# Designing a minibinder against TusC

How can a small protein cover a greasy surface while accommodating the charges scattered around it? This site on TusC, a subunit of a bacterial sulfurtransferase complex, mixes aromatic and aliphatic side chains with glutamates and an arginine.

Target sequence: MSETVAVLMRKAPYGSVYTAEGFRSMMGIGVFELDISVVFVDDGVYALAKGQNPAALDMKPLGEGFPMLPDFGVTKFYVHEGSLQERGLTQDDLVMNVEMVDDTGVAHVLRSCGVVLPF

Starting binder, 83 residues: GILQLILRILQKAANSPPEEISYKFLIIIDIMEAMRRVLKESGEFEVYEAVYNKMMSIAKRKGPRVNKKDVERGIEIVRKALQ

In silico complex, binder last:
Amino acid sequence: MSETVAVLMRKAPYGSVYTAEGFRSMMGIGVFELDISVVFVDDGVYALAKGQNPAALDMKPLGEGFPMLPDFGVTKFYVHEGSLQERGLTQDDLVMNVEMVDDTGVAHVLRSCGVVLPF
Amino acid sequence: GILQLILRILQKAANSPPEEISYKFLIIIDIMEAMRRVLKESGEFEVYEAVYNKMMSIAKRKGPRVNKKDVERGIEIVRKALQ
């Protein structure tokens, strides 16, 4: 049962597929009942920002998907405080409650996981 | 790393009830596909891509008929790549 996976979200949701692929990986890995920690740093914090959903296309809204993940067993969400501060964001700007962590907290979560999947 | 995770979830799929094996294998392919797109810019892409293509070939040939032996073939493919 030491099959802990970190999904590290680093890139903004627009202009790339990384956010969507991170979400798909969380859902897929959840099927195998592995212990998953999701960590948002840098531009990845925008994946949780309110109002970031691209409304012009029939894309599944990623911001609406993340709050549903706890129902599928993905319950550990961490956001780097410094990344929010640098971007002028606070917890109130996010679509879900998360655990705020500093640099040391991010390092601790990632070190405690057997594998890190970067997005 | 990533291939070690893939090996672990292939092993879980191989030990699943027979009626769940094909569905779980296809989920593993989907995870690999997601990671393949993300890893395209990395120096480890070639090994990962080769493993993905071999596993996708199994899925294309067998589809819903993927069974435990097919998953065990996948396990051996990943083990060789990890050597």

All structures here are predicted, and the outcomes are computed from their interfaces rather than measured. Each mutant is built from and compared with the best design so far, called the incumbent. Substitutions are always in the binder.

## 1. Y23E

Problem: Y23, in binder helix 2, grazes target V31. Is Y23E likely to harm binding?

Solution: No, it is predicted to be neutral, and the incumbent stays. The glutamate makes no lasting contact, suggesting that the tyrosine contributes little.

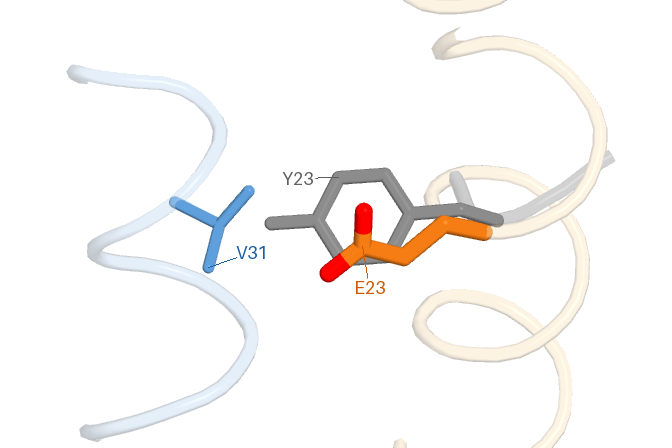
Y23E near target V31, with the old side chain gray, the new one orange and target residues blue. Throughout, dashed lines are the polar contacts of just the one model drawn; the description keeps to bonds found in a majority of the models.

## 2. L5Q

Problem: L5, in binder helix 1, rests against target strand residues V5, V115 and L117. How does L5Q compare with the incumbent?

Solution: Predicted binding is far worse, and the mutant is dropped. It cannot be placed reliably on the target, probably because a polar amide suits this nonpolar patch poorly.

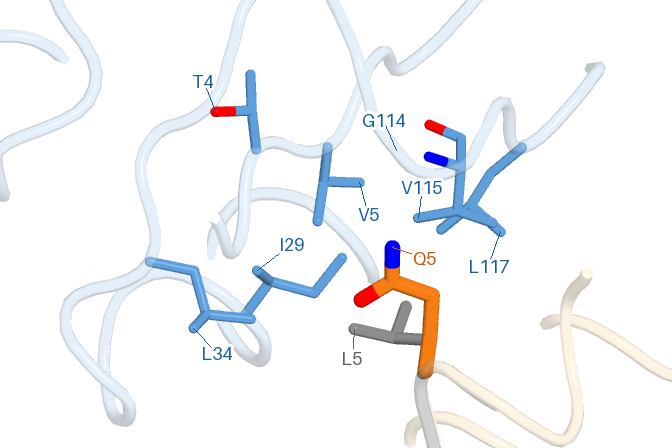
L5Q overlaid on the incumbent's pose, near target V5, V115 and L117.

## 3. I31T and E33S

Problem: In helix 2, I31 contacts target G28 and I29, while E33 brushes target R24. What do I31T and E33S do to binding?

Solution: They greatly enhance predicted binding, and this mutant becomes the incumbent. T31 keeps G28, and S33 still only brushes R24. Binder A34 gains target R24, while helix 1 loses target V115 and L117. A smaller residue at 31 may let the helix settle better, but neither substitution is tested alone.

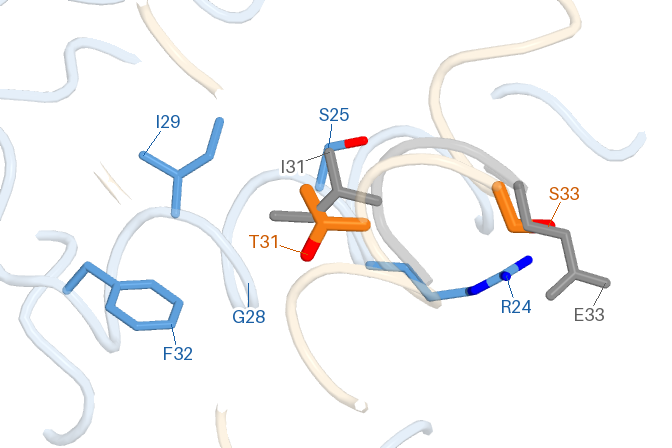
I31T and E33S with target R24, G28 and I29.

## 4. M35L and R37Y

Problem: In helix 2, M35 touches target L117, and R37 lies along target V17 and Y18, forming a salt bridge with E21. Do M35L and R37Y raise, lower or preserve binding?

Solution: They lower predicted binding and are discarded. L35 adds target F119, and Y37 keeps the arginine's neighbors but cannot form its salt bridge. That loss is a plausible cause, though M35L may contribute.

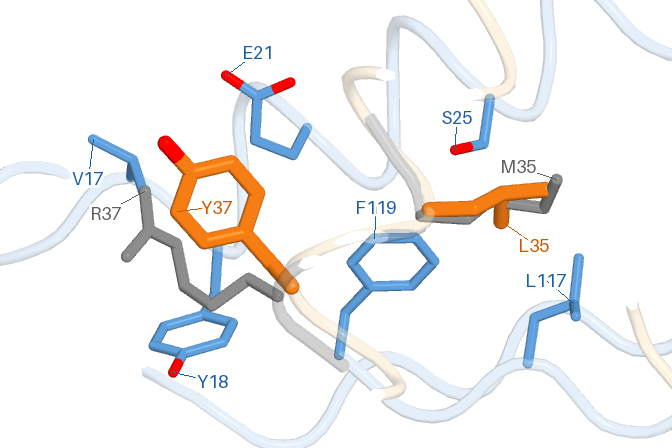
M35L and R37Y with target Y18, E21, L117 and F119.

## 5. I27M and A34S

Problem: In helix 2, I27 covers target G28 and V31, and A34 meets target E21 and R24. A colleague thinks I27M with A34S binds more poorly. Do the predictions agree?

Solution: Yes, predicted binding is weaker, so the incumbent stays. S34 gains a hydrogen bond to target S25, but M27 loses G28. The new bond may not repay the lost packing or the burial of a hydroxyl.

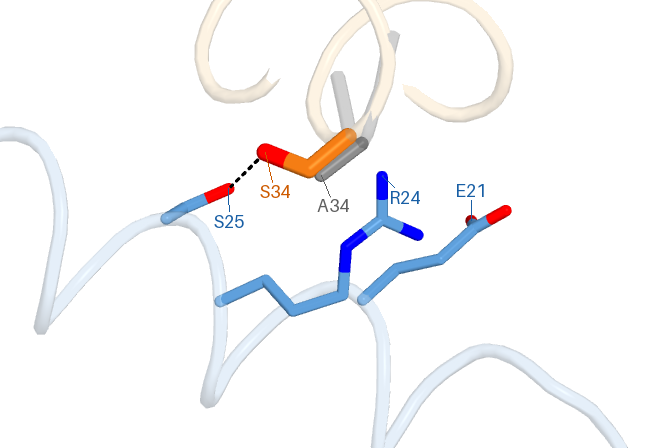
A34S with target E21, R24 and S25.

## 6. K24I and V38F

Problem: In helix 2, K24 leans on target F32, and V38 nestles among target Y18, P118 and F119. Are K24I and V38F likely to be harmful?

Solution: Yes, the predicted loss is large, and both are dropped. No trustworthy pose emerges. Phenylalanine may overfill the valine's niche, although losing the lysine could also matter.

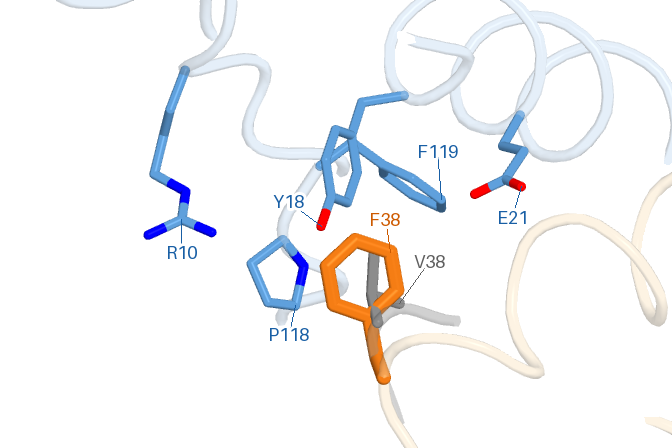
V38F with target Y18, P118 and F119.

## 7. I9M

Problem: I9, in helix 1, contacts target F32 and L34. How does I9M compare with the incumbent?

Solution: It is predicted to bind better and becomes the incumbent. M9 keeps F32 and trades L34 for target I29, while binder I27 gains F32. The longer, unbranched chain probably reaches further into this hydrophobic patch.

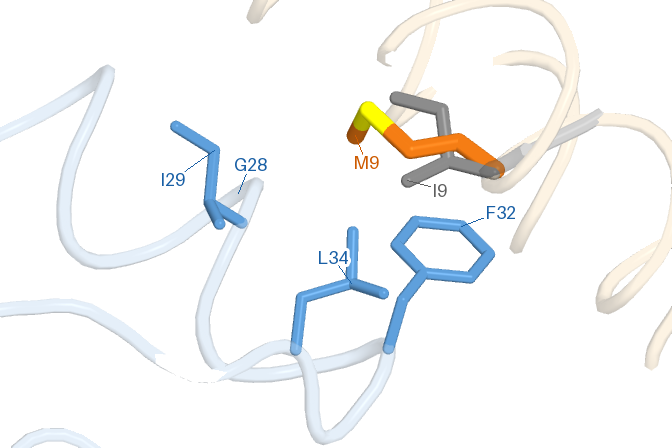
I9M with target I29, F32 and L34.

## 8. A13K

Problem: A13, in helix 1, only skims target F32. What does A13K do to binding?

Solution: It impairs predicted binding and is discarded. K13 reaches F32, but binder M9 loses target I29, and binder I27 loses target G28 and V31. A charge may be unwelcome at this nonpolar spot.

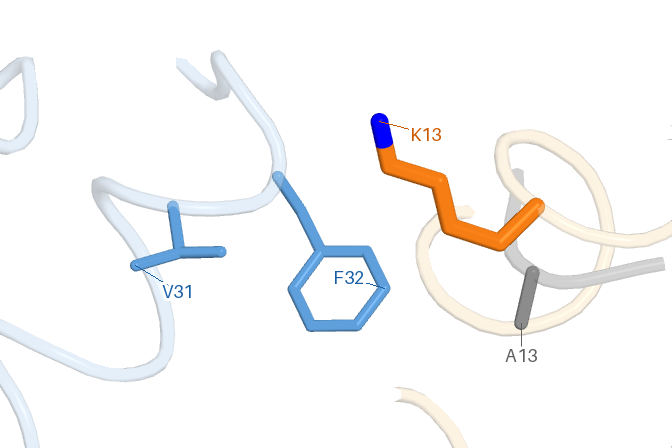
A13K with target V31 and F32.

## 9. A13L

Problem: Consider A13L at the same position beside target F32. Does it raise, lower or preserve binding?

Solution: It preserves predicted binding, and the incumbent stays. L13 reaches F32 with the same neighboring losses as K13. Those losses therefore cannot explain the difference, which points to lysine's charge.

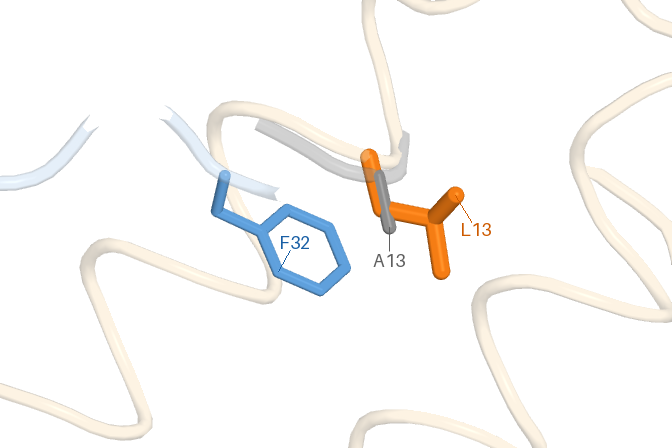
A13L with target F32.

## 10. I27T and V38I

Problem: I27 contacts target G28, V31 and F32, and V38 contacts target Y18, P118 and F119. A colleague expects I27T with V38I to weaken binding. Is that likely?

Solution: No, predicted binding is comparable, and neither is adopted. T27 loses F32, while I38 adds target L117. Both retain a beta-branched shape, which may explain the tolerance.

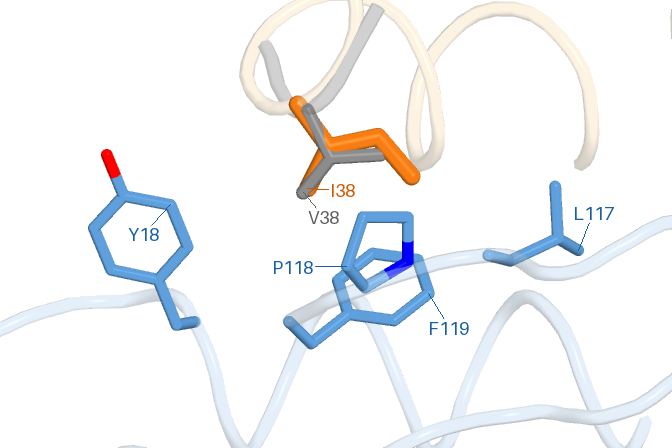
V38I with target Y18, L117, P118 and F119.

## 11. K24M and R37Y

Problem: K24 lies against target F32, and R37 pairs with target E21. Are K24M and R37Y likely to harm binding?

Solution: Yes, a large loss is predicted, so the incumbent stays. M24 adds target V31, but the salt bridge disappears, and binder M9 loses target I29. A second setback involving R37Y suggests that the bridge matters, though K24M may share responsibility.

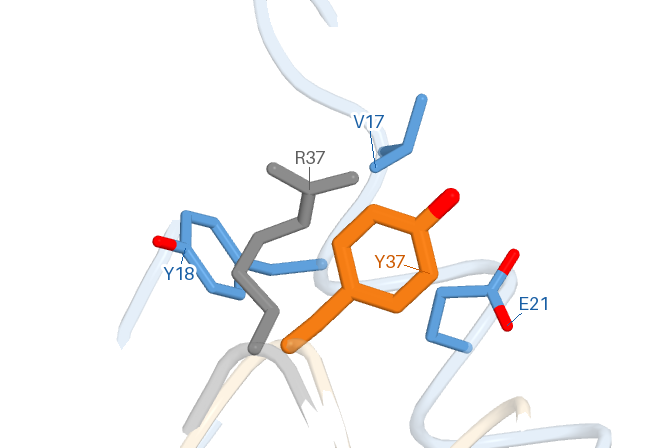
R37Y with target V17, Y18 and E21.

## 12. R8K and M9I

Problem: In helix 1, R8 touches target loop residues E3 and L34, and M9 touches target I29 and F32. How does R8K with M9I compare with the incumbent?

Solution: It is predicted to bind worse and is dropped. K8 forms a salt bridge with E3, but I9 trades I29 for L34, and binder I27 loses F32. Undoing the helpful I9M is the likeliest cause.

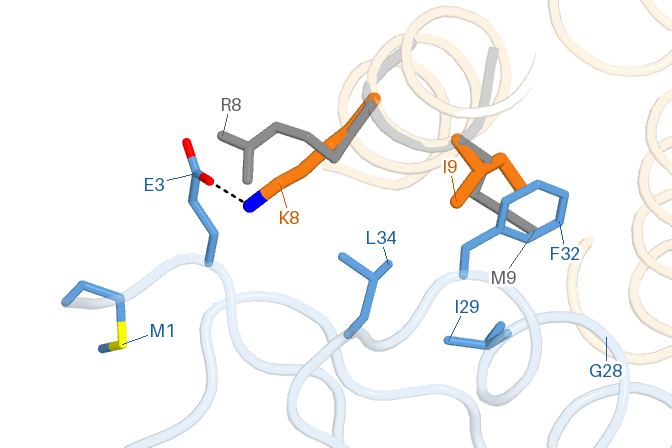
R8K and M9I with target E3, I29, F32 and L34.

## 13. I28Y and V38W

Problem: In helix 2, I28 meets target F32, and V38 sits by target Y18, P118 and F119. What do I28Y and V38W do to binding?

Solution: They severely impair predicted binding and are discarded. Y28 keeps F32, while W38 exchanges Y18 for target L117. As with phenylalanine, a ring at 38 may be too bulky, but I28Y could also contribute.

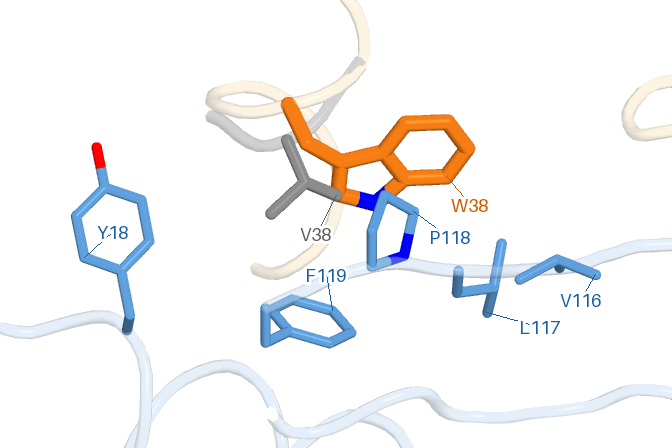
V38W with target Y18, L117, P118 and F119.

## 14. I27T and T31I

Problem: I27 covers target G28, V31 and F32, while T31 now lightly touches target S25, G28 and I29. Do I27T and T31I raise, lower or preserve binding?

Solution: They lower predicted binding sharply, and the incumbent stays. T27 loses V31, I31 presses against G28 and I29, and binder A34 loses target R24. Since mutant 10 tolerates I27T, suspicion falls on T31I, whose bulk may prop the helix away.

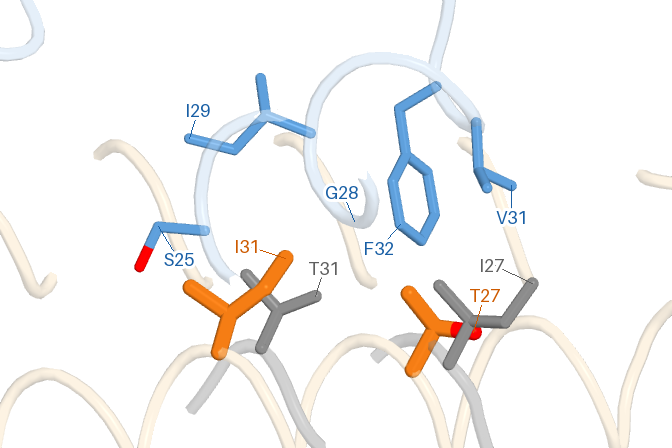
I27T and T31I with target G28, I29, V31 and F32.

## 15. V38I

Problem: V38 adjoins target Y18, P118 and F119. A colleague believes V38I alone weakens binding. Do the predictions agree?

Solution: No, predicted binding is similar, and valine is retained. I38 keeps those neighbors and adds target L117. The niche apparently accepts an extra carbon without rewarding it.

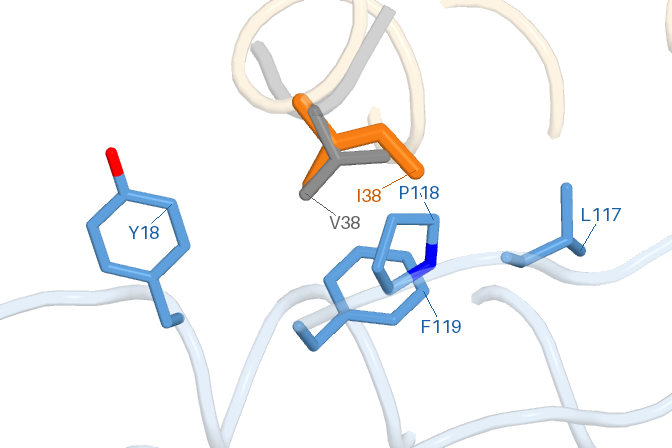
V38I with target Y18, L117, P118 and F119.

## 16. R8W and K24F

Problem: R8 contacts target E3 and L34, and K24 contacts target F32. Are R8W and K24F likely to be harmful?

Solution: Yes, predicted binding falls steeply, and both are dropped. W8 leaves L34 and spreads over the target's N-terminus, V5 and V115, while F24 adds target V31. The wider contact does not explain the decline; losing either positive charge might.

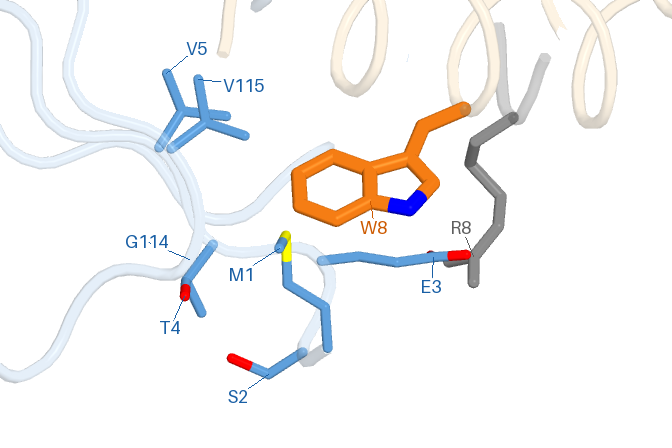
R8W with target M1, S2, E3, V5 and V115.

## 17. I2V

Problem: I2, in helix 1, now only grazes target V115 and L117. How does I2V compare with the incumbent?

Solution: It is predicted to bind comparably and is not adopted. The valine is equally peripheral, so trimming a carbon probably costs little.

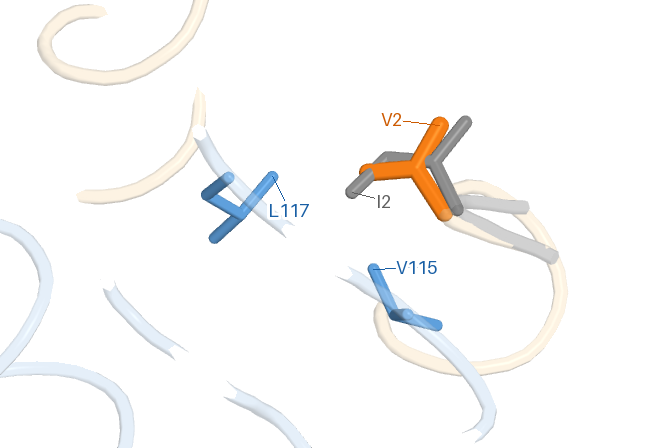
I2V with target V115 and L117.

## What the target wants

The best design is mutant 7, carrying I9M, I31T and E33S. It has a confidently modelled interface and far better predicted binding than the start.

Final binder: GILQLILRMLQKAANSPPEEISYKFLIIIDTMSAMRRVLKESGEFEVYEAVYNKMMSIAKRKGPRVNKKDVERGIEIVRKALQ

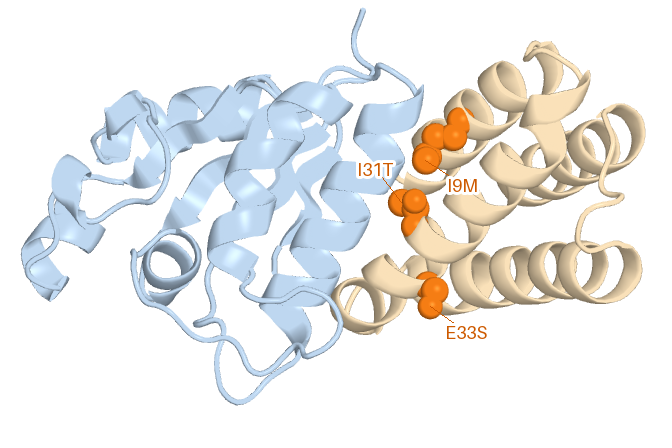
The final complex, with the target pale blue, the binder pale orange and side chains that differ from the start as orange spheres.

The predictions favor a hydrophobic center around target I29 and F32, supplied by binder M9, I27 and I28, with methionine preferred to isoleucine at 9. Binder K12 also hydrogen-bonds to the backbone of target F32. On the flanks, they favor nonpolar leucine at 5 against target V5, and valine or isoleucine at 38 against target Y18, P118 and F119.

Paired substitutions suggest keeping small threonine at 31 opposite target G28, R37 for its salt bridge to target E21, and lysine at 24. Binder D30 bridges to target R24, though its importance is untested. Positions 2 and 23 tolerate the changes tried.

The predictions disfavor glutamine at 5 and lysine at 13 and, less certainly, aromatic rings at 38 and hydrophobic replacements for K24 or R37.